Edits to a minibinder for a Ktedonobacterales macroglobulin domain-containing protein

The target was a macroglobulin domain-containing protein from Ktedonobacterales, possibly a single domain of it.

Target sequence: MPEVPKYRCGAWTSTSAPGAYGSITIYAKLTKDVTGVSGAMAQAVIHFKDSDVTLDARPVSDAGGYVNFALPLQGRQPRLSAATIDINFSVQGQTVHCSQAFFTPQ

Starting binder sequence: SKLSEEEKEREKAEEARIVSGFQRELERAAEKYAHDPEKAAEEFRRLFREALEKLKGYKYARESFLAQEDFRFDFFMRLVEEAAKNQ

Folding the sequences together gives this model.
Amino acid sequence: MPEVPKYRCGAWTSTSAPGAYGSITIYAKLTKDVTGVSGAMAQAVIHFKDSDVTLDARPVSDAGGYVNFALPLQGRQPRLSAATIDINFSVQGQTVHCSQAFFTPQ
Amino acid sequence: SKLSEEEKEREKAEEARIVSGFQRELERAAEKYAHDPEKAAEEFRRLFREALEKLKGYKYARESFLAQEDFRFDFFMRLVEEAAKNQ
Repeated sequence: MPEVPKYRCGAWTSTSAPGAYGSITIYAKLTKDVTGVSGAMAQAVIHFKDSDVTLDARPVSDAGGYVNFALPLQGRQPRLSAATIDINFSVQGQTVHCSQAFFTPQ
Repeated sequence: SKLSEEEKEREKAEEARIVSGFQRELERAAEKYAHDPEKAAEEFRRLFREALEKLKGYKYARESFLAQEDFRFDFFMRLVEEAAKNQ
């Protein structure tokens, strides 16, 4: 029997240890059977200690399947406390959730 | 448990330092080997193994980091290509 094509996505940050008032770039990649998927729109939700923030940007994946988001921290996450990032892609009428990314301000 | 929560935060801080160090080393490697992609790829593997070794006490973080290897490698090779264009 042929295998059903599988979407995968991963998310990570430019640094996992930013300054508390610094900025990070959040990256994600969407693949289907190991090939990058272009044209998929992404959303990011940042889970700060005391609030969830949905970023306004809706980047569309490039030819390699990549998107990025800019995130200025502005002291919203206490030092030495991890925040997490959930990213999803919209593709073919379905939502693909990426593995969770994180950062811990220093 | 409450002990688990405080320990999770300390572990996340230490794992973030380890991963951040790895990320800084990759940025340096991309610049250094911008015109030698085979050496860049070798350096990625060396640095990735070093970070994994540093994460050995953080089983959960280590497994998560391993799962990201192919995404991080592909992204690193993009950085190498970009560095070559800017030189």

Every structure and every verdict on binding here came from computation, and none was measured.

Round 1 tested p.Arg17Tyr/p.Gln68Arg, and the variant was a worse predicted binder than the starting design. The edits lay in the binder's first and third helices. Neither design could be placed confidently on the target, so there were no contacts to explain the difference. The starting design remained the template, the best design so far and the base for the next edit.

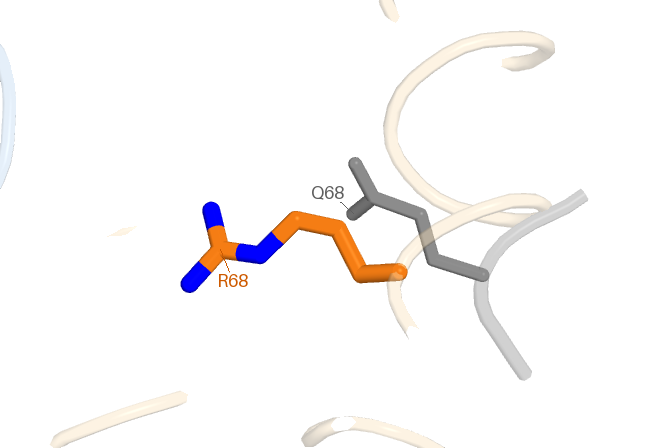
Close-up of p.Gln68Arg, with the old binder laid onto the new pose and no target residue near enough to draw; close-ups show old side chains in gray, new ones in orange and target residues in blue. In every panel, a dashed line is a polar contact in that particular model; only those that persist from model to model count as bonds in the text.

Round 2 logged p.Ser20Asp, and predicted affinity improved greatly. The binder now had a defined pose, in which Asp20, in the first helix, hydrogen-bonded to target Thr15, made a backbone hydrogen bond with target Ser16 and rested against target Ala17. A short carboxylate is a good acceptor for a loop bearing hydroxyls, and it probably anchored the helix there. This variant became the template.

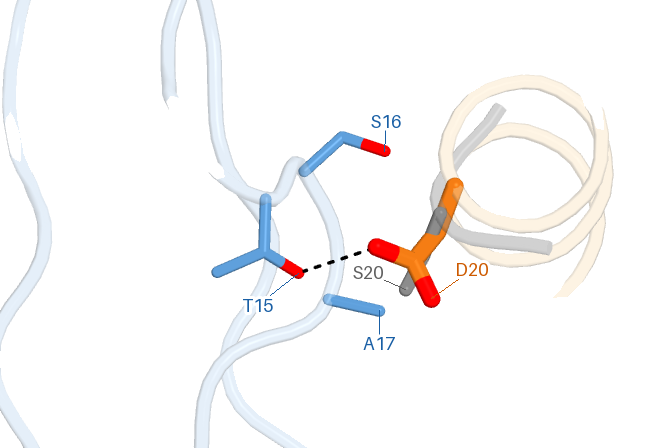
The p.Ser20Asp edit beside target Thr15, Ser16 and Ala17.

In round 3, the one-word prediction for p.Glu9Arg was better. Glu9, early in the first helix, had only grazed target Leu80 and Ser81, whereas arginine lay against Leu80. Elsewhere, binder Ala16 met target Thr104, and binder Asp74 gained a backbone hydrogen bond with target Tyr66. The gain may have come from the altered charge or a small shift in pose as much as from the Leu80 contact. The edit was kept.

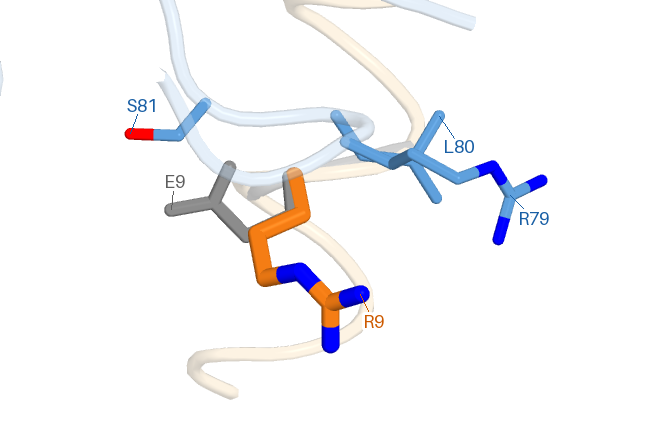
The p.Glu9Arg edit beside target Arg79, Leu80 and Ser81.

The round 4 variant, p.Asp20Thr/p.Phe75Leu, was built from the template and was predicted to be by far the weaker binder. No reliable pose remained. Binder Asp20 had held target Thr15 and Ala17, while Phe75, in the third helix, had nestled against target Trp12, Tyr27 and Tyr66. Threonine lacks the carboxylate and leucine lacks the flat ring suited to an aromatic patch, so either edit could have been responsible. Both were dropped.

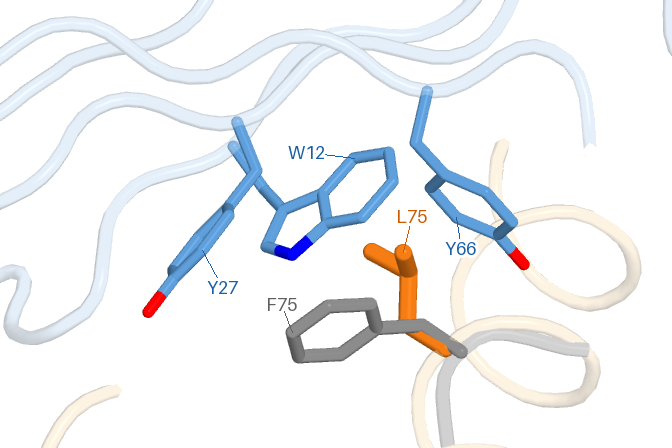
The p.Phe75Leu edit with target Trp12, Tyr27 and Tyr66, the variant laid onto the earlier design's pose.

In round 5, p.Ala16Pro/p.Phe71Met gave a much worse predicted binder than the template. Binder Pro16 kept alanine's contacts with target Ser16 and Thr104 but lost Ala17. In the third helix, Phe71 had covered target Arg8, Cys9, Gly10 and Lys29; methionine gave up Arg8 and reached Trp12. Other contacts shifted too, and binder Arg9 left target Leu80. Proline may have strained the first helix, or the flexible methionine may have covered the strand less well than a ring. The template stood.

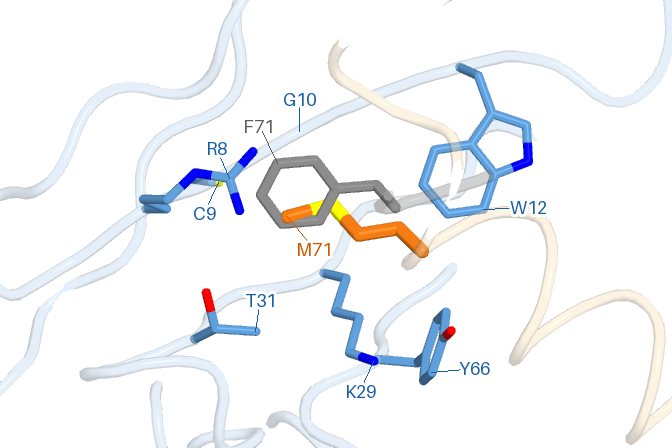
The p.Phe71Met edit among target Arg8, Cys9, Gly10, Trp12, Lys29, Thr31 and Tyr66.

Round 6 logged p.Asp20Thr/p.Phe75Tyr, and predicted affinity worsened sharply. The pose again became uncertain. Tyrosine preserved the ring that had faced the target's aromatic patch, adding only a hydroxyl. Because this round shared p.Asp20Thr with round 4, losing the aspartate's bond to target Thr15 was the simplest explanation, though the hydroxyl might also have fitted poorly. Neither edit was kept.

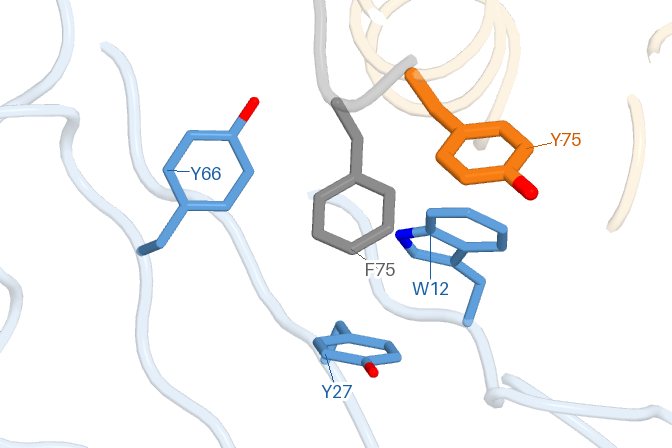
The p.Phe75Tyr edit with target Trp12, Tyr27 and Tyr66.

For p.Val19Ile/p.Gln23Glu in round 7, the prediction in a word was better. Both positions lay in the first helix. Valine had touched target Ser16, and the longer isoleucine also reached target Phe102. Glu23 kept glutamine's contact with target Thr15 and its bond to the Ser16 backbone, trading a bond to the Thr13 backbone for one to the Ser16 side chain. Binder Arg24 also gained a bond to target Thr15. Extra hydrophobic contact and another carboxylate at the hydroxyl-rich loop were both plausible causes, and the pair entered the template together.

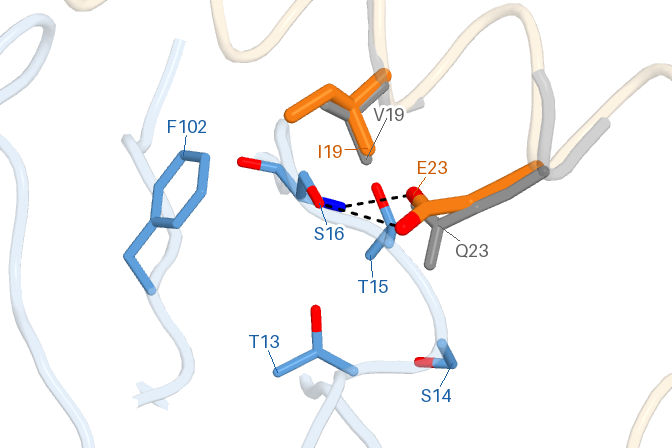
The p.Val19Ile/p.Gln23Glu edits with target Thr13, Ser14, Thr15, Ser16 and Phe102.

Round 8 built p.Glu27Val/p.Arg78Leu from the template, and it was much the weaker binder in the prediction. Binder Glu27 had merely brushed target Ser14, and valine made no lasting contact. In the third helix, Leu78 still leaned on target Tyr66 but could not replace arginine's salt bridge with target Asp62. Binder Arg24 also lost its bonds to target Ser14 and Thr15. The missing polar contacts probably accounted for the drop, and both edits were discarded.

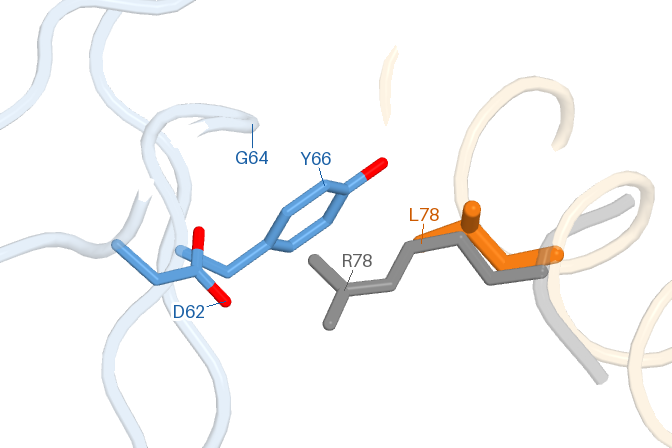
The p.Arg78Leu edit near target Asp62, Gly64 and Tyr66.

In round 9, the p.Glu23Tyr/p.Arg24Tyr variant was modelled as a far worse binder than the template. Binder Glu23 had hydrogen-bonded to target Ser16, and Arg24 to target Ser14 and Thr15. Tyr23 only rested on Ser14 and Thr15, and Tyr24 had no persistent contact. Binder Arg72 also came away from target Trp12. The loop seemed to reward well-placed hydrogen bonds over aromatic bulk, and the template was unchanged.

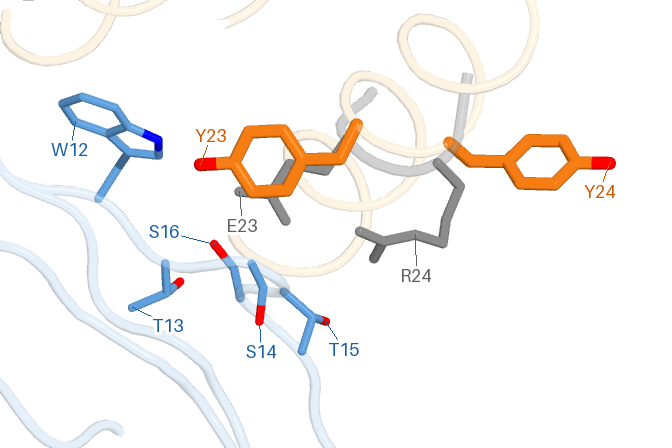
The p.Glu23Tyr/p.Arg24Tyr edits along target Trp12 through Ser16.

Round 10 logged p.Phe71Trp/p.Asp74Val, and computed affinity worsened greatly. The variant had no dependable pose. Binder Phe71 had lain across target Arg8, Cys9, Gly10, Trp12 and Lys29, and nearby Asp74 had formed a salt bridge with that lysine. Tryptophan may have been too large for the space over the glycine, and valine could not pair with a charge. The effects could not be separated, and neither edit went forward.

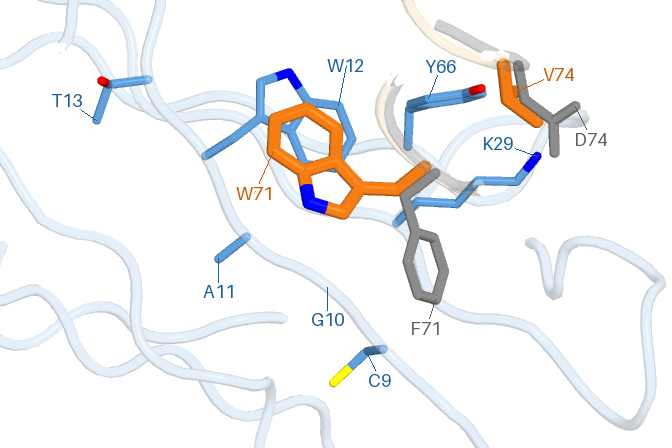
The p.Phe71Trp/p.Asp74Val edits with target Cys9 through Thr13, Lys29 and Tyr66, the variant laid onto the earlier design's pose.

In round 11, the predicted effect of p.Arg9Gly was roughly neutral. Arginine had lain against target Leu80 and bonded to the backbone of target Arg79, while glycine scarcely reached Leu80. Binder Arg24 also lost its bond to target Thr15. These contacts appeared dispensable, suggesting that the gain in round 3 had not depended on arginine's own contacts. The template retained Arg9.

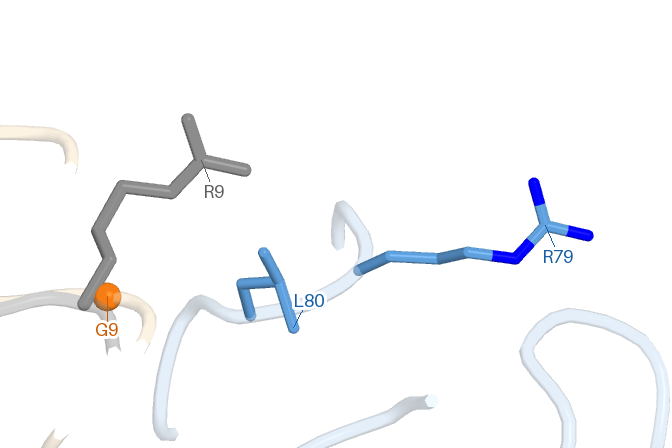
The p.Arg9Gly edit beside target Arg79 and Leu80.

Built from the template in round 12, p.Ala16Leu/p.Asp20Glu was predicted to be the weaker binder by a wide margin. It could not be placed with confidence. Binder Ala16 had fitted against target Ser16 and Thr104, where leucine may have been too bulky. Glu20 kept aspartate's charge, but its extra length may have spoiled the bond to target Thr15. Both edits were left behind.

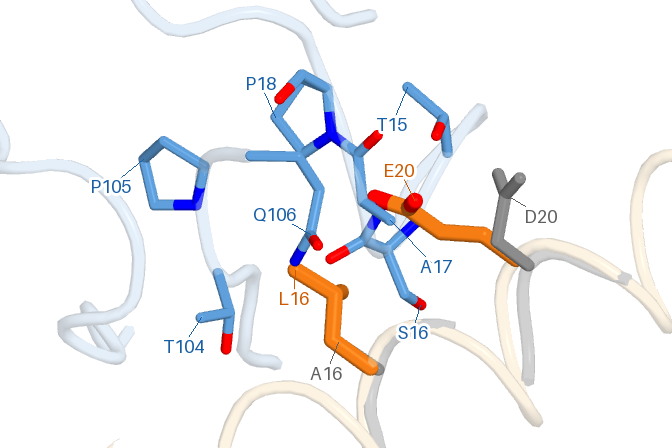
The p.Ala16Leu/p.Asp20Glu edits with target Thr15 through Pro18 and Thr104 through Gln106, the variant laid onto the earlier design's pose.

Round 13 tested p.Arg17Lys/p.Gln68Ser, which was expected to bind much worse than the template. Binder Lys17 still touched target Gln106 but lacked arginine's hydrogen bond to it. Binder Gln68 had bonded to the backbone of target Ala11, and the shorter serine made no consistent contact. Each edit thus removed a hydrogen bond, and either loss could have mattered. The template stayed as it was.

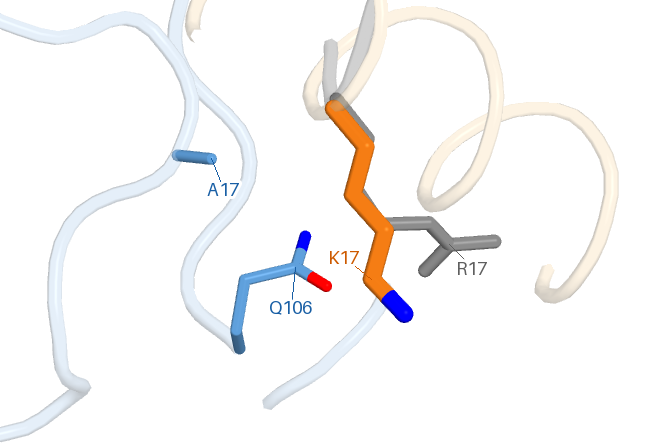
The p.Arg17Lys edit near target Ala17 and Gln106.

Round 14 logged p.Glu31Gly, and predicted affinity was about maintained. Neither residue at this position, late in the binder's first helix, had regular contact with the target, which probably explained the tolerance. The edit was not adopted.

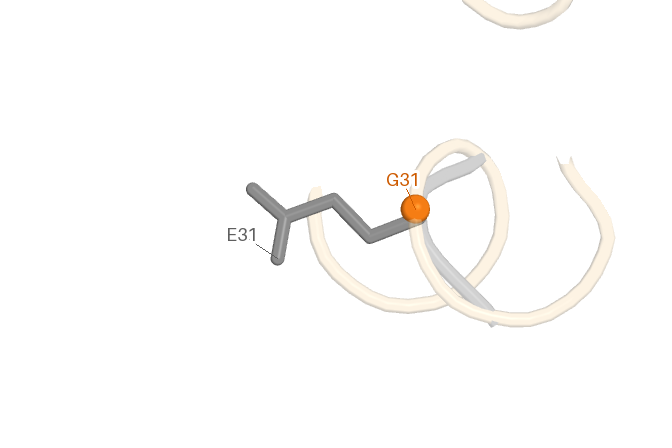
The p.Glu31Gly edit, with no target residue near enough to draw.

In round 15, the prediction for p.Ala13Leu came down to much worse. Alanine and leucine at this first-helix position both touched target Leu80, so the contacts did not explain the drop. The larger side chain may have crowded a close-fitting part of the interface. The template kept Ala13.

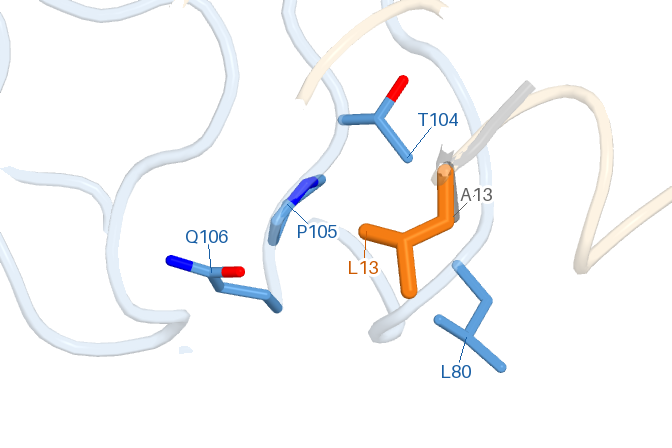
The p.Ala13Leu edit near target Leu80, Thr104, Pro105 and Gln106.

The round 16 variant, p.Arg9Glu/p.Ser64Ile, was built from the template and was the stronger predicted binder. Binder Glu9 stayed against target Leu80 but lost arginine's bond to the Arg79 backbone. In the third helix, Ser64 had only skimmed target Gln100, whereas isoleucine pressed against target Phe102, as binder Glu15 and Ala61 now did too. Since the opposite edit at position 9 had been favored in round 3, hydrophobic cover of Phe102 was the likelier cause, although Ile64 was never tested alone. Both edits were carried forward.

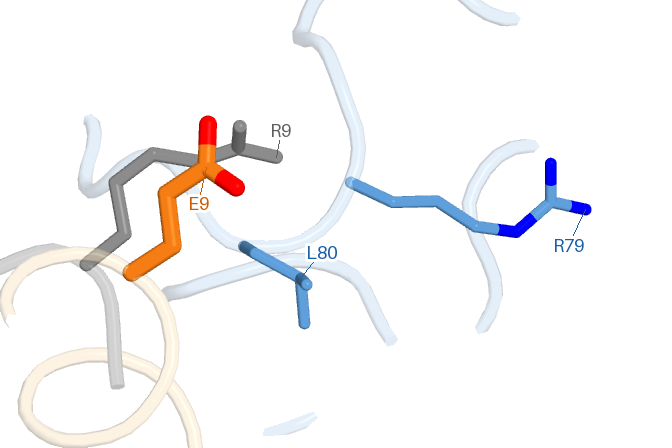
The p.Arg9Glu edit beside target Arg79 and Leu80.

In round 17, p.Phe71Leu/p.Arg72Leu made a far worse predicted binder than the template. No trustworthy pose was found. Binder Phe71 had spanned the target surface from Arg8 to Trp12 and Lys29, and Arg72 had lain against Trp12. Leucine offered neither a broad ring for the strand nor a cation for the tryptophan, and either loss may have loosened the third helix. The edits were set aside.

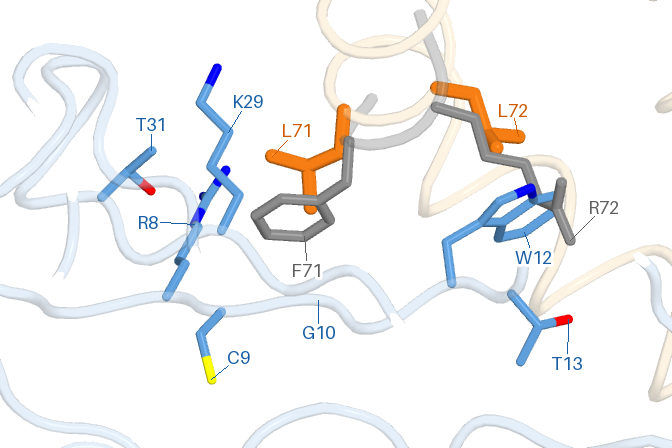
The p.Phe71Leu/p.Arg72Leu edits among target Arg8, Cys9, Gly10, Trp12, Thr13, Lys29 and Thr31.

Round 18 logged p.Asp20Asn/p.Phe75Leu, and predicted affinity worsened steeply. The pose was again unresolved. Asparagine matched the size of binder Asp20 but brought no charge to target Thr15, and leucine again removed the ring from target Trp12, Tyr27 and Tyr66. Phe75 had only ever been changed together with Asp20, so its own importance remained an inference. Neither edit was retained.

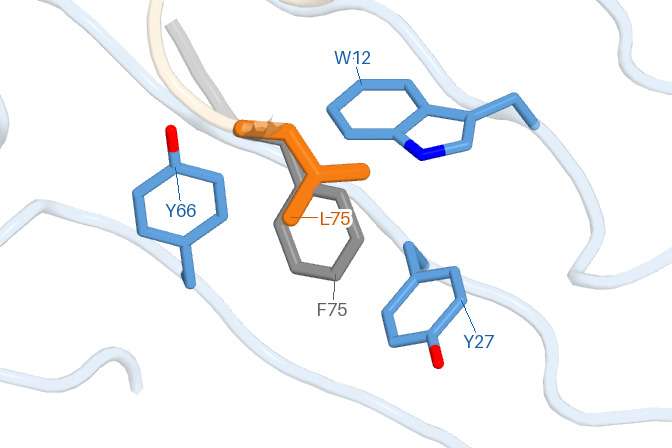
The p.Phe75Leu edit with target Trp12, Tyr27 and Tyr66.

The best design overall was the round 16 template, which had a confidently modelled interface and was predicted to bind far better than the start. Its net edits were p.Val19Ile/p.Ser20Asp/p.Gln23Glu/p.Ser64Ile, position 9 having returned to glutamate.

Final binder sequence: SKLSEEEKEREKAEEARIIDGFERELERAAEKYAHDPEKAAEEFRRLFREALEKLKGYKYAREIFLAQEDFRFDFFMRLVEEAAKNQ

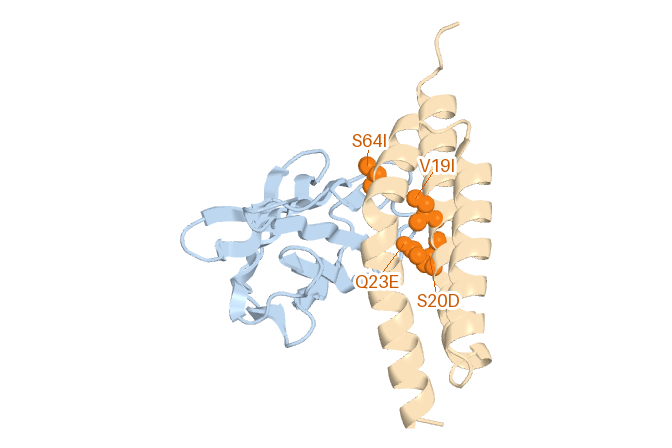
The whole final complex, with the target in pale blue, the binder in pale orange and the side chains that differ from the start as orange spheres.

The predictions favored a first helix that met the target's Ser14 to Ala17 loop with polar side chains. Binder Asp20 had the clearest support: it alone turned an uncertain pose into a defined one, and every variant that replaced it lost the pose, though each carried a second edit. Binder Glu23 and Arg24 added hydrogen bonds to that loop, and Arg17 bonded to target Gln106. Small residues were favored at binder position 13 and, less certainly, 16, while Ile19 and Ile64 supplied hydrophobic cover for target Phe102.

On the third helix, the predictions favored Phe71 over the target strand at Gly10, Phe75 against target Trp12, Tyr27 and Tyr66, and Arg72 against Trp12. Around these, binder Asp74 and Arg78 paired with target Lys29 and Asp62, and Gln68 reached the target Ala11 backbone. This evidence all came from paired edits. Binder positions 9 and 31 tolerated glycine. The changes to avoid, as far as the predictions showed, were bulk or proline at the close-fitting alanines, replacement of Asp20 or either interface phenylalanine, and the exchange of hydrogen-bonding or salt-bridging side chains for hydrophobic or shorter ones.